# Side-chain substitutions in a nanobody directed at ribosomal protein bS20

The surface covered by the nanobody (VHH) is a largely helical face of the small ribosomal subunit protein bS20 from the Patescibacteria group, where hydrophobic side chains lie among charged and polar ones. All structures and effects on binding described here are computational predictions, not measurements.

Target sequence: MPITKSAKKALRQNKRRRQRNLRQLNAMREIIKKIRKLVDENKKAAEGEPRQGREEALKLLPQAYKVIDKTAKIGVIKRNNAARKKSRLTKLISRGSSETAPKQS

Starting nanobody: QVQLVESGGGLVQPGGSLRLSCAASGSISTFDNMGWYRQAPGEQRESVASMTSDLDADYADSVKGRFTISRDNAKNTVALQMNSLKPEDTAVYYCHAFRVRGGKLDRYWGQGTQVTVSS

Predicted complex (target, then binder):
């Protein structure tokens, strides 16, 4: 059976949509990864060394929010998932650690 | 424009307690994080305690078990209960809050309140 013009158009549109979605997902993953790395560098700083990773991560937080919200807007993740990711990043930066449990004093 | 005003600082002996309070001029329910920083002379400002909008608290290792952060959305206040105070806790304590709206980071600082723990 020959493929109709409508079926061919749908196949091209689906491919472009998948590529866009993958690019957006990767952008979100990369900004989250960068923030985690900065926080980990802050935590691992030896006594007496500069601990600037948290402040650098805070500077990236607005961009991370925008990327996460766009990822939800185009339907790659759900809105509740986006809210959880933003809250987790904020908590991560506030603690200065990538771990969820604090160390004993 | 939100304003943060700290109170409750003072001079206390080692082992003593103080309760810091921070009053906000606007609703604190809109902030993604509120908390306390401190800065001793010649040192960098450091995070002491913070609380997310989901009421998750986090503490610096040096104050864990001694300090407790609390948040009262109805009164628009954030408090820091400081117990078993040590001379090393001597610093100016700053109320801090931030939120992200429309991809913009809004950060707010109080003027600071002095805490002195002297032997």

Residues are numbered sequentially along each chain, not by an antibody scheme. Substitutions are always in the binder. Each variant is made from, and compared with, the best design so far, called the reference.

## D32N, D54G and G103A

Binder D32, in CDR1, rests against target T90. D54 in CDR2 has no stable contact, and G103 in CDR3 only grazes target P62. The combination is predicted to be neutral, so the starting design remains the reference. The pose shifts and N32 meets target Y65, while the other two positions stay peripheral.

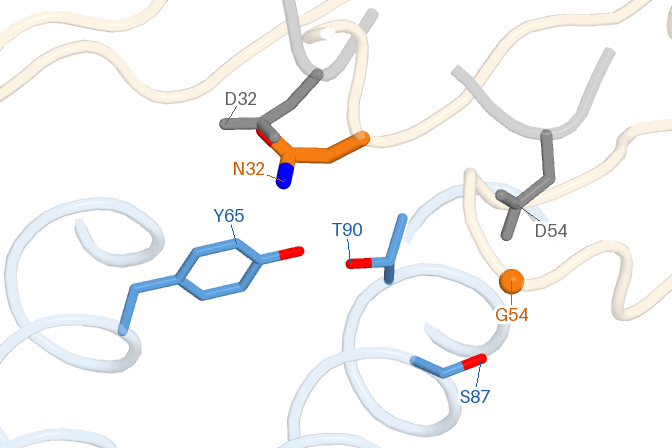
D32N and D54G with target Y65, S87 and T90; in close-ups, old side chains are gray, new ones orange and target residues blue. Throughout, dashed lines are the polar contacts of just the one model drawn; the text follows the consensus of the predictions, so the two can differ.

## D32E

This substitution lengthens the acidic side chain beside target T90. The modelled interface is essentially unchanged. E32 keeps the same contact, so the extra methylene appears to add little.

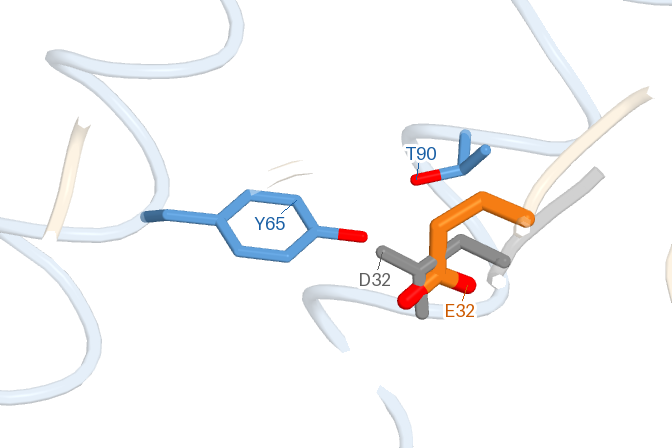
D32E with target Y65 and T90.

## D56N

D56, in CDR2, has no persistent partner on the target. Replacing its carboxylate with an amide is predicted to be neutral. N56 reaches target R95, but the contact brings no evident advantage.

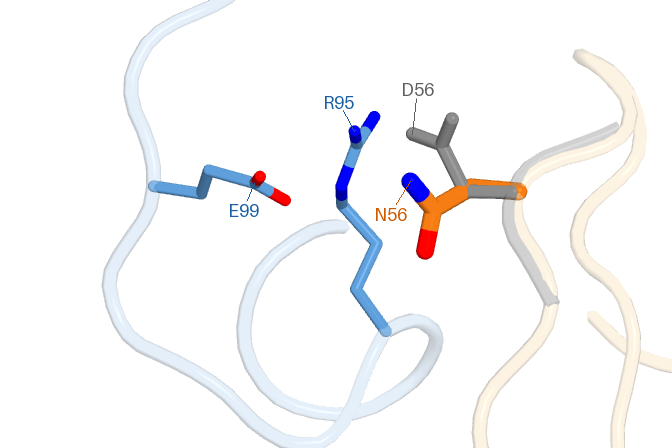
D56N with target R95 and E99, the old binder laid onto the new pose.

## V100L

V100, in CDR3, lies against target L61 and Y65. Leucine here is predicted to diminish binding. The variant has no reliable pose, though a plausible inference is that this hydrophobic patch suits the compact shape of valine.

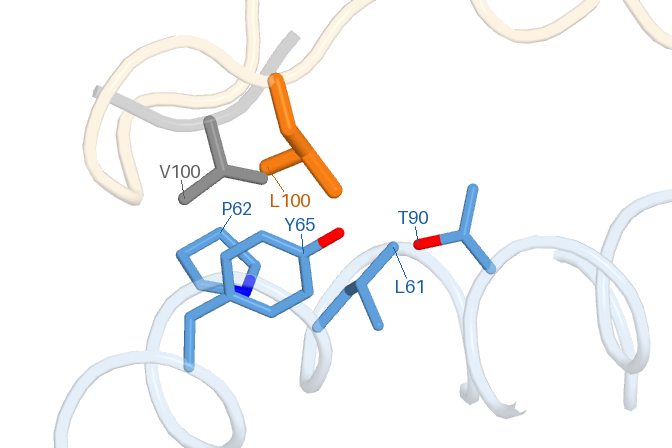
V100L with target L61, P62, Y65 and T90.

## T52V, F98L and L105M

T52 in CDR2 brushes target K91, while F98 and L105 in CDR3 cover target L58 and P62, respectively. The predicted effect is negative. No pose is modelled with confidence, and the loss cannot be assigned to any one substitution.

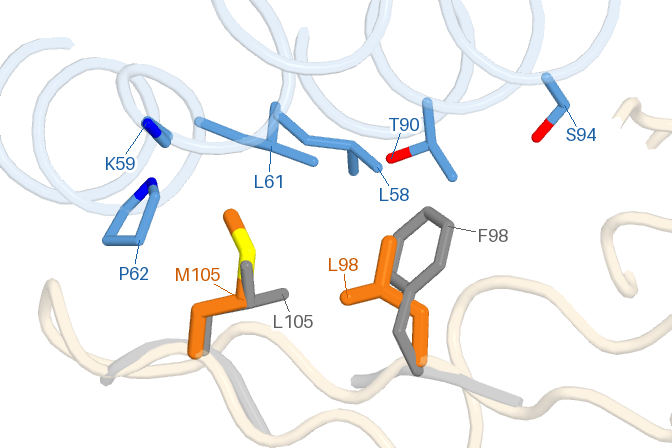
L105M and F98L with target L58, L61, P62 and T90, the variant laid onto the earlier design's pose.

## T52Y

Tyrosine replaces the small threonine that just reaches target K91. The substitution is predicted to be deleterious. The pose becomes uncertain, possibly because an aromatic ring finds too little room against the target helix.

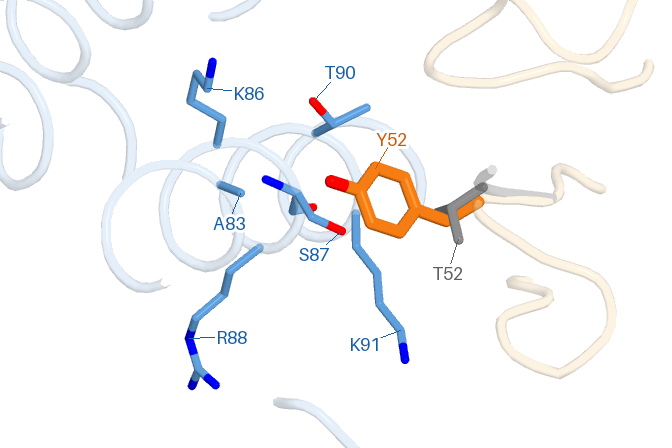
T52Y with target S87, T90 and K91, the variant laid onto the earlier design's pose.

## L105Y

L105 makes a nonpolar contact with the ring of target P62. With tyrosine in its place, the modelled interface deteriorates. There is no dependable pose to inspect, but a larger, more rigid side chain may fit this spot poorly.

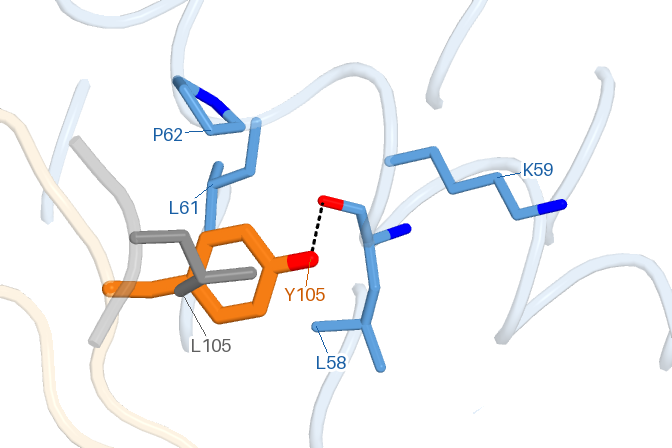
L105Y with target L58, K59, L61 and P62.

## R107E

R107, in CDR3, forms a salt bridge with target E55. Reversing its charge is predicted to boost binding, and the variant becomes the reference. In a shifted pose, E107 pairs with target R54, which also forms a hydrogen bond with binder framework residue Y37. Binder D32 and N33 gain contacts with target Y65 and T90, respectively, while L105 leaves P62. The target offers adjacent opposite charges, and engaging R54 seems to allow a better overall fit.

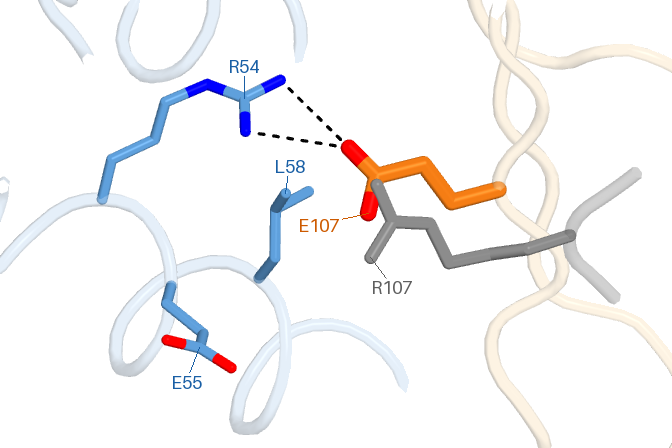
R107E with target R54, E55 and L58.

## D56S, A57P and F98I

In the current reference, D56 forms a salt bridge with target K91, A57 skims the same lysine, and F98 contacts target L58, L61 and T90. Together the substitutions give a predicted gain, and all three are carried forward.

The pose shifts again. S56 hydrogen-bonds to K91, P57 remains marginal, and I98 keeps only T90. Elsewhere, binder T52 gains a hydrogen bond to target S87, L105 returns to P62, and the backbone of binder R45 bonds to that of target S98. These contacts may outweigh the lost salt bridge and aromatic packing, but no single substitution can be credited.

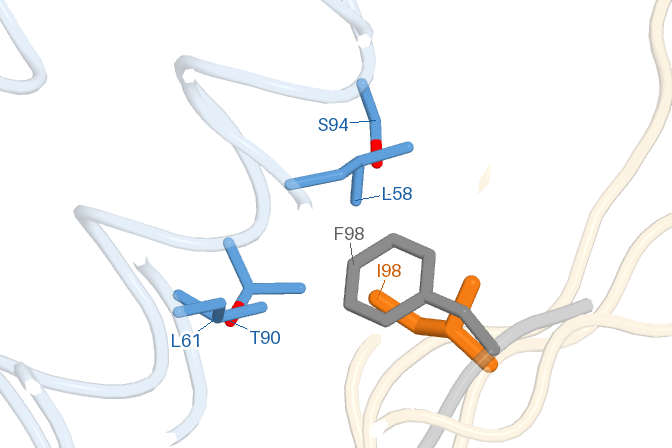
F98I with target L58, L61, T90 and S94.

## D106S

D106, in CDR3, makes no lasting contact with the target. Serine leaves predicted binding about level, and the reference is kept. S106 is likewise unengaged, and binder Y37 loses its packing against target R54 at no apparent cost.

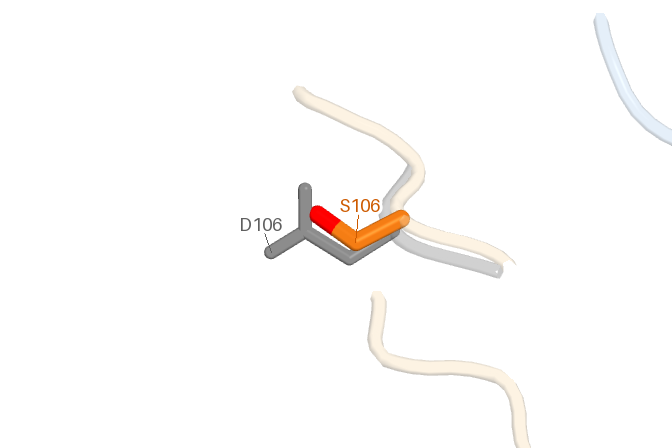
D106S, with no target residue close enough to be drawn.

## T52M, D54N and V100M

T52 now hydrogen-bonds to target S87 and lies against K91, D54 grazes S87, and V100 covers target L61, P62 and Y65. The combination is predicted to be strongly deleterious. It yields no trustworthy pose. Methionine removes the hydroxyl at position 52 and lengthens both that side chain and the one at 100, so crowding is plausible, although the three effects cannot be separated.

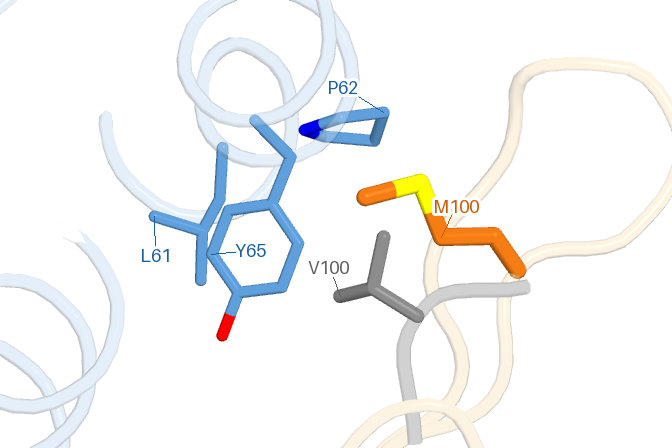
V100M with target L61, P62 and Y65.

## K104V

K104, in CDR3, lies at the fringe of the interface near target P62. The predicted effect of valine is negligible. V104 is equally marginal, which probably explains the tolerance, and binder Y37 again loses its packing on target R54.

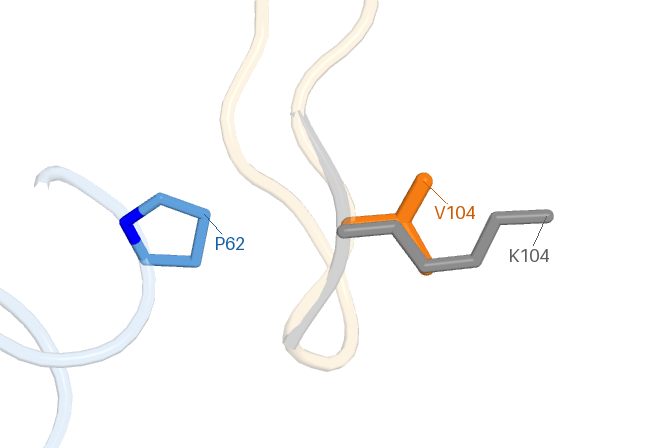
K104V with target P62.

## V100T

Threonine preserves the shape of the valine that contacts target L61, P62 and Y65, but exchanges a methyl for a hydroxyl. The result is a predicted loss. T100 retains only P62, and binder D32 loses a hydrogen bond to Y65. Taken with V100L, this suggests that the position needs both small size and nonpolar character.

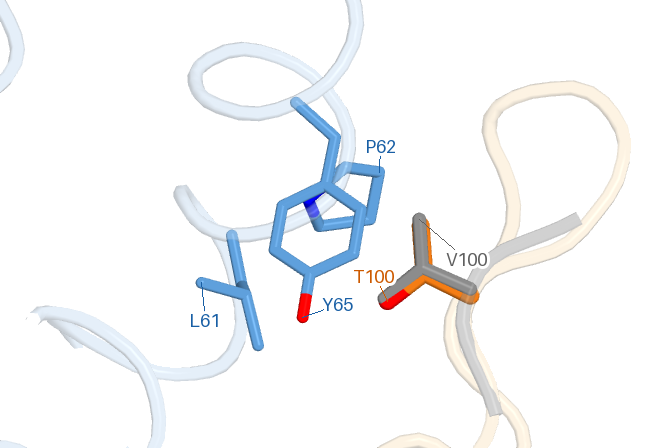
V100T with target L61, P62 and Y65.

## N33L

N33, in CDR1, sits against target T90 and hydrogen-bonds to S94. Leucine is predicted to be beneficial and enters the reference. L33 spans T90, K91 and S94, while binder S56 and D58 add contacts with K91 and L105 reaches target L61. The D32 hydrogen bond to target Y65 disappears, as does the packing of binder Y37 on R54 and I98 on T90. Although the three residues under L33 are polar, their carbon atoms offer a nonpolar surface, and covering it appears to be worth more than the asparagine's hydrogen bond.

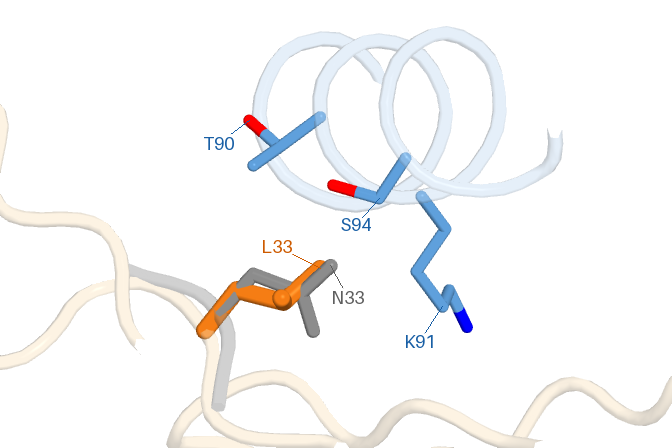
N33L with target T90, K91 and S94.

## L33I

The leucine across target T90, K91 and S94 is exchanged for its β-branched isomer. The predicted effect is negative. I33 misses S94, and binder D54 loses a hydrogen bond to target S87. Restoring the D32 bond to Y65 and easing an unfavorable approach between binder E107 and target E55 do not compensate. Branching near the backbone probably covers this helix less well.

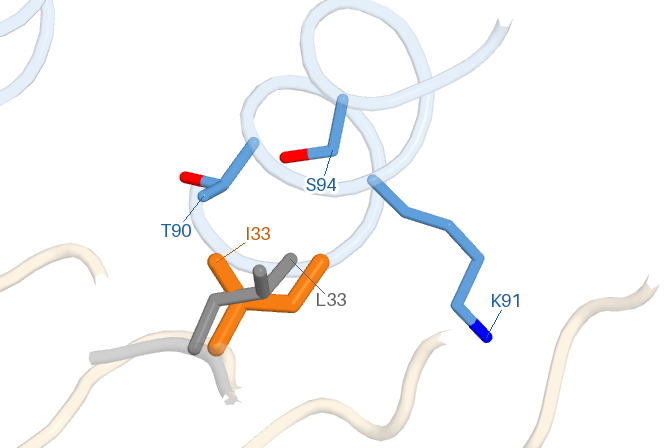
L33I with target T90, K91 and S94.

## D58R

D58, in CDR2, contacts target K91 and forms a salt bridge with R95. Arginine is predicted to diminish binding. R58 still lies against R95, but the salt bridge and K91 contact are gone, despite new contacts from binder Q44 and W109 to target E99 and P102. The likely cause is a positive charge placed beside two basic residues.

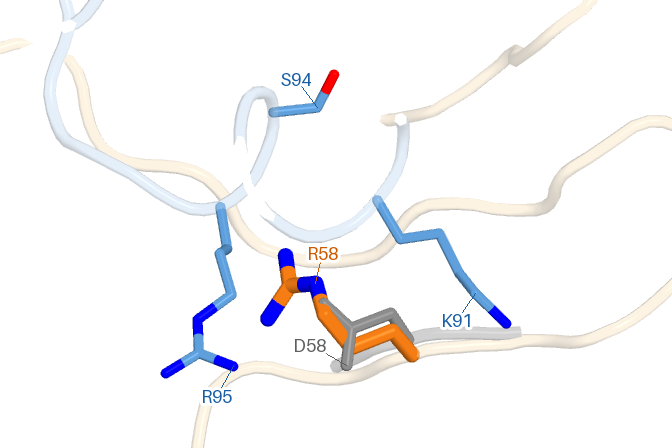
D58R with target K91, S94 and R95.

## L33F

An aromatic ring replaces the leucine covering target T90, K91 and S94. The modelled interface deteriorates. F33 touches the same three residues, so its own contacts do not explain the result. Binder Q44 loses its packing on target R51, and S47 its hydrogen bond to the S94 backbone, while the repulsion between E107 and target E55 eases. The ring may hold the nearby framework slightly away from the target.

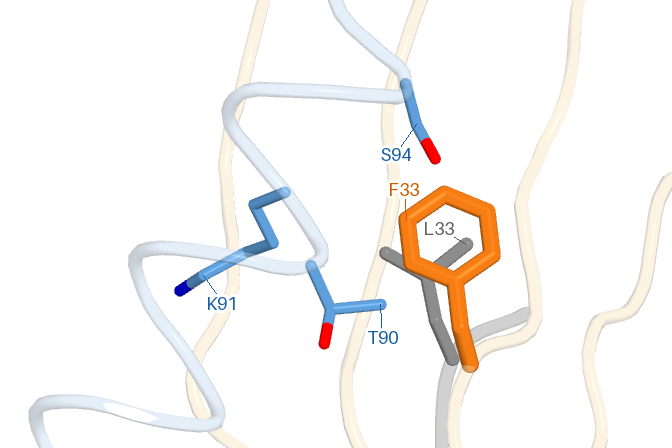
L33F with target T90, K91 and S94.

## L33W, P57S and I98R

L33 covers target T90, K91 and S94, P57 just reaches K91, and I98 now only brushes target L58 and S94. The predicted loss is large. W33 and R98 both hydrogen-bond to S94, and R98 contacts L58, but W33 and S57 no longer touch K91. Binder S47 and S56 lose hydrogen bonds to S94 and K91, respectively, and Q44 leaves target S97. Added bulk around S94 may disturb this network, though the responsible substitution is not isolated.

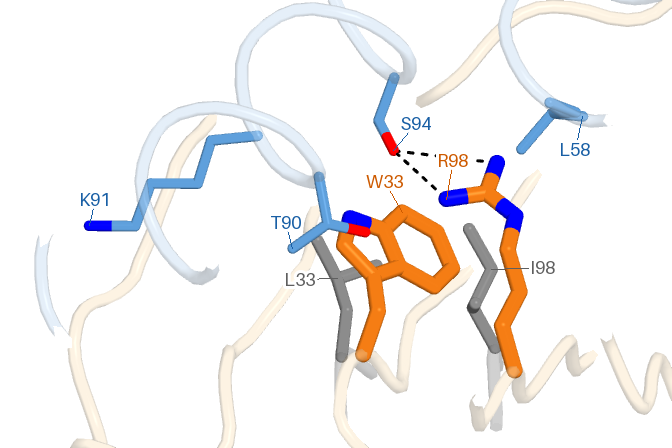
L33W and I98R with target L58, T90, K91 and S94.

## The resulting design

The best design carries N33L, D56S, A57P, F98I and R107E. It is predicted to bind far better than the starting nanobody, with moderate confidence in the modelled interface.

Final sequence: QVQLVESGGGLVQPGGSLRLSCAASGSISTFDLMGWYRQAPGEQRESVASMTSDLSPDYADSVKGRFTISRDNAKNTVALQMNSLKPEDTAVYYCHAIRVRGGKLDEYWGQGTQVTVSS

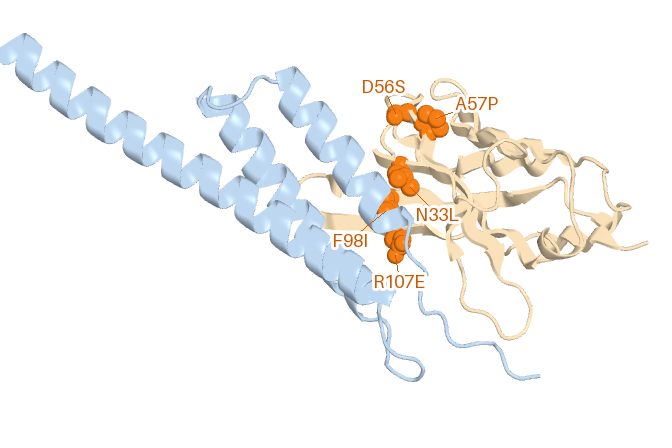
The final complex, with the target pale blue, the binder pale orange and side chains that differ from the start as orange spheres.

## What the target asks of a binder

The predictions favor aliphatic side chains of particular shapes at three positions: leucine at 33 across target T90, K91 and S94, valine at 100 on L61, P62 and Y65, and leucine at 105 on L58, L61 and P62. They also favor acids facing the target's arginines, with E107 paired to R54 and D58 to R95.

Small polar residues complete the modelled interface, with binder T52 and D54 bonding to target S87 and S56 to K91. Framework residues Y37, Q44, R45 and S47 add hydrogen bonds around target R51, R54, S94 and S98. The substitutions tried at binder positions 32, 104 and 106 make little predicted difference.

The changes to avoid, on these predictions, are aromatic rings at 33, 52 or 105, isoleucine at 33, a longer or polar side chain at 100, and a positive charge at 58.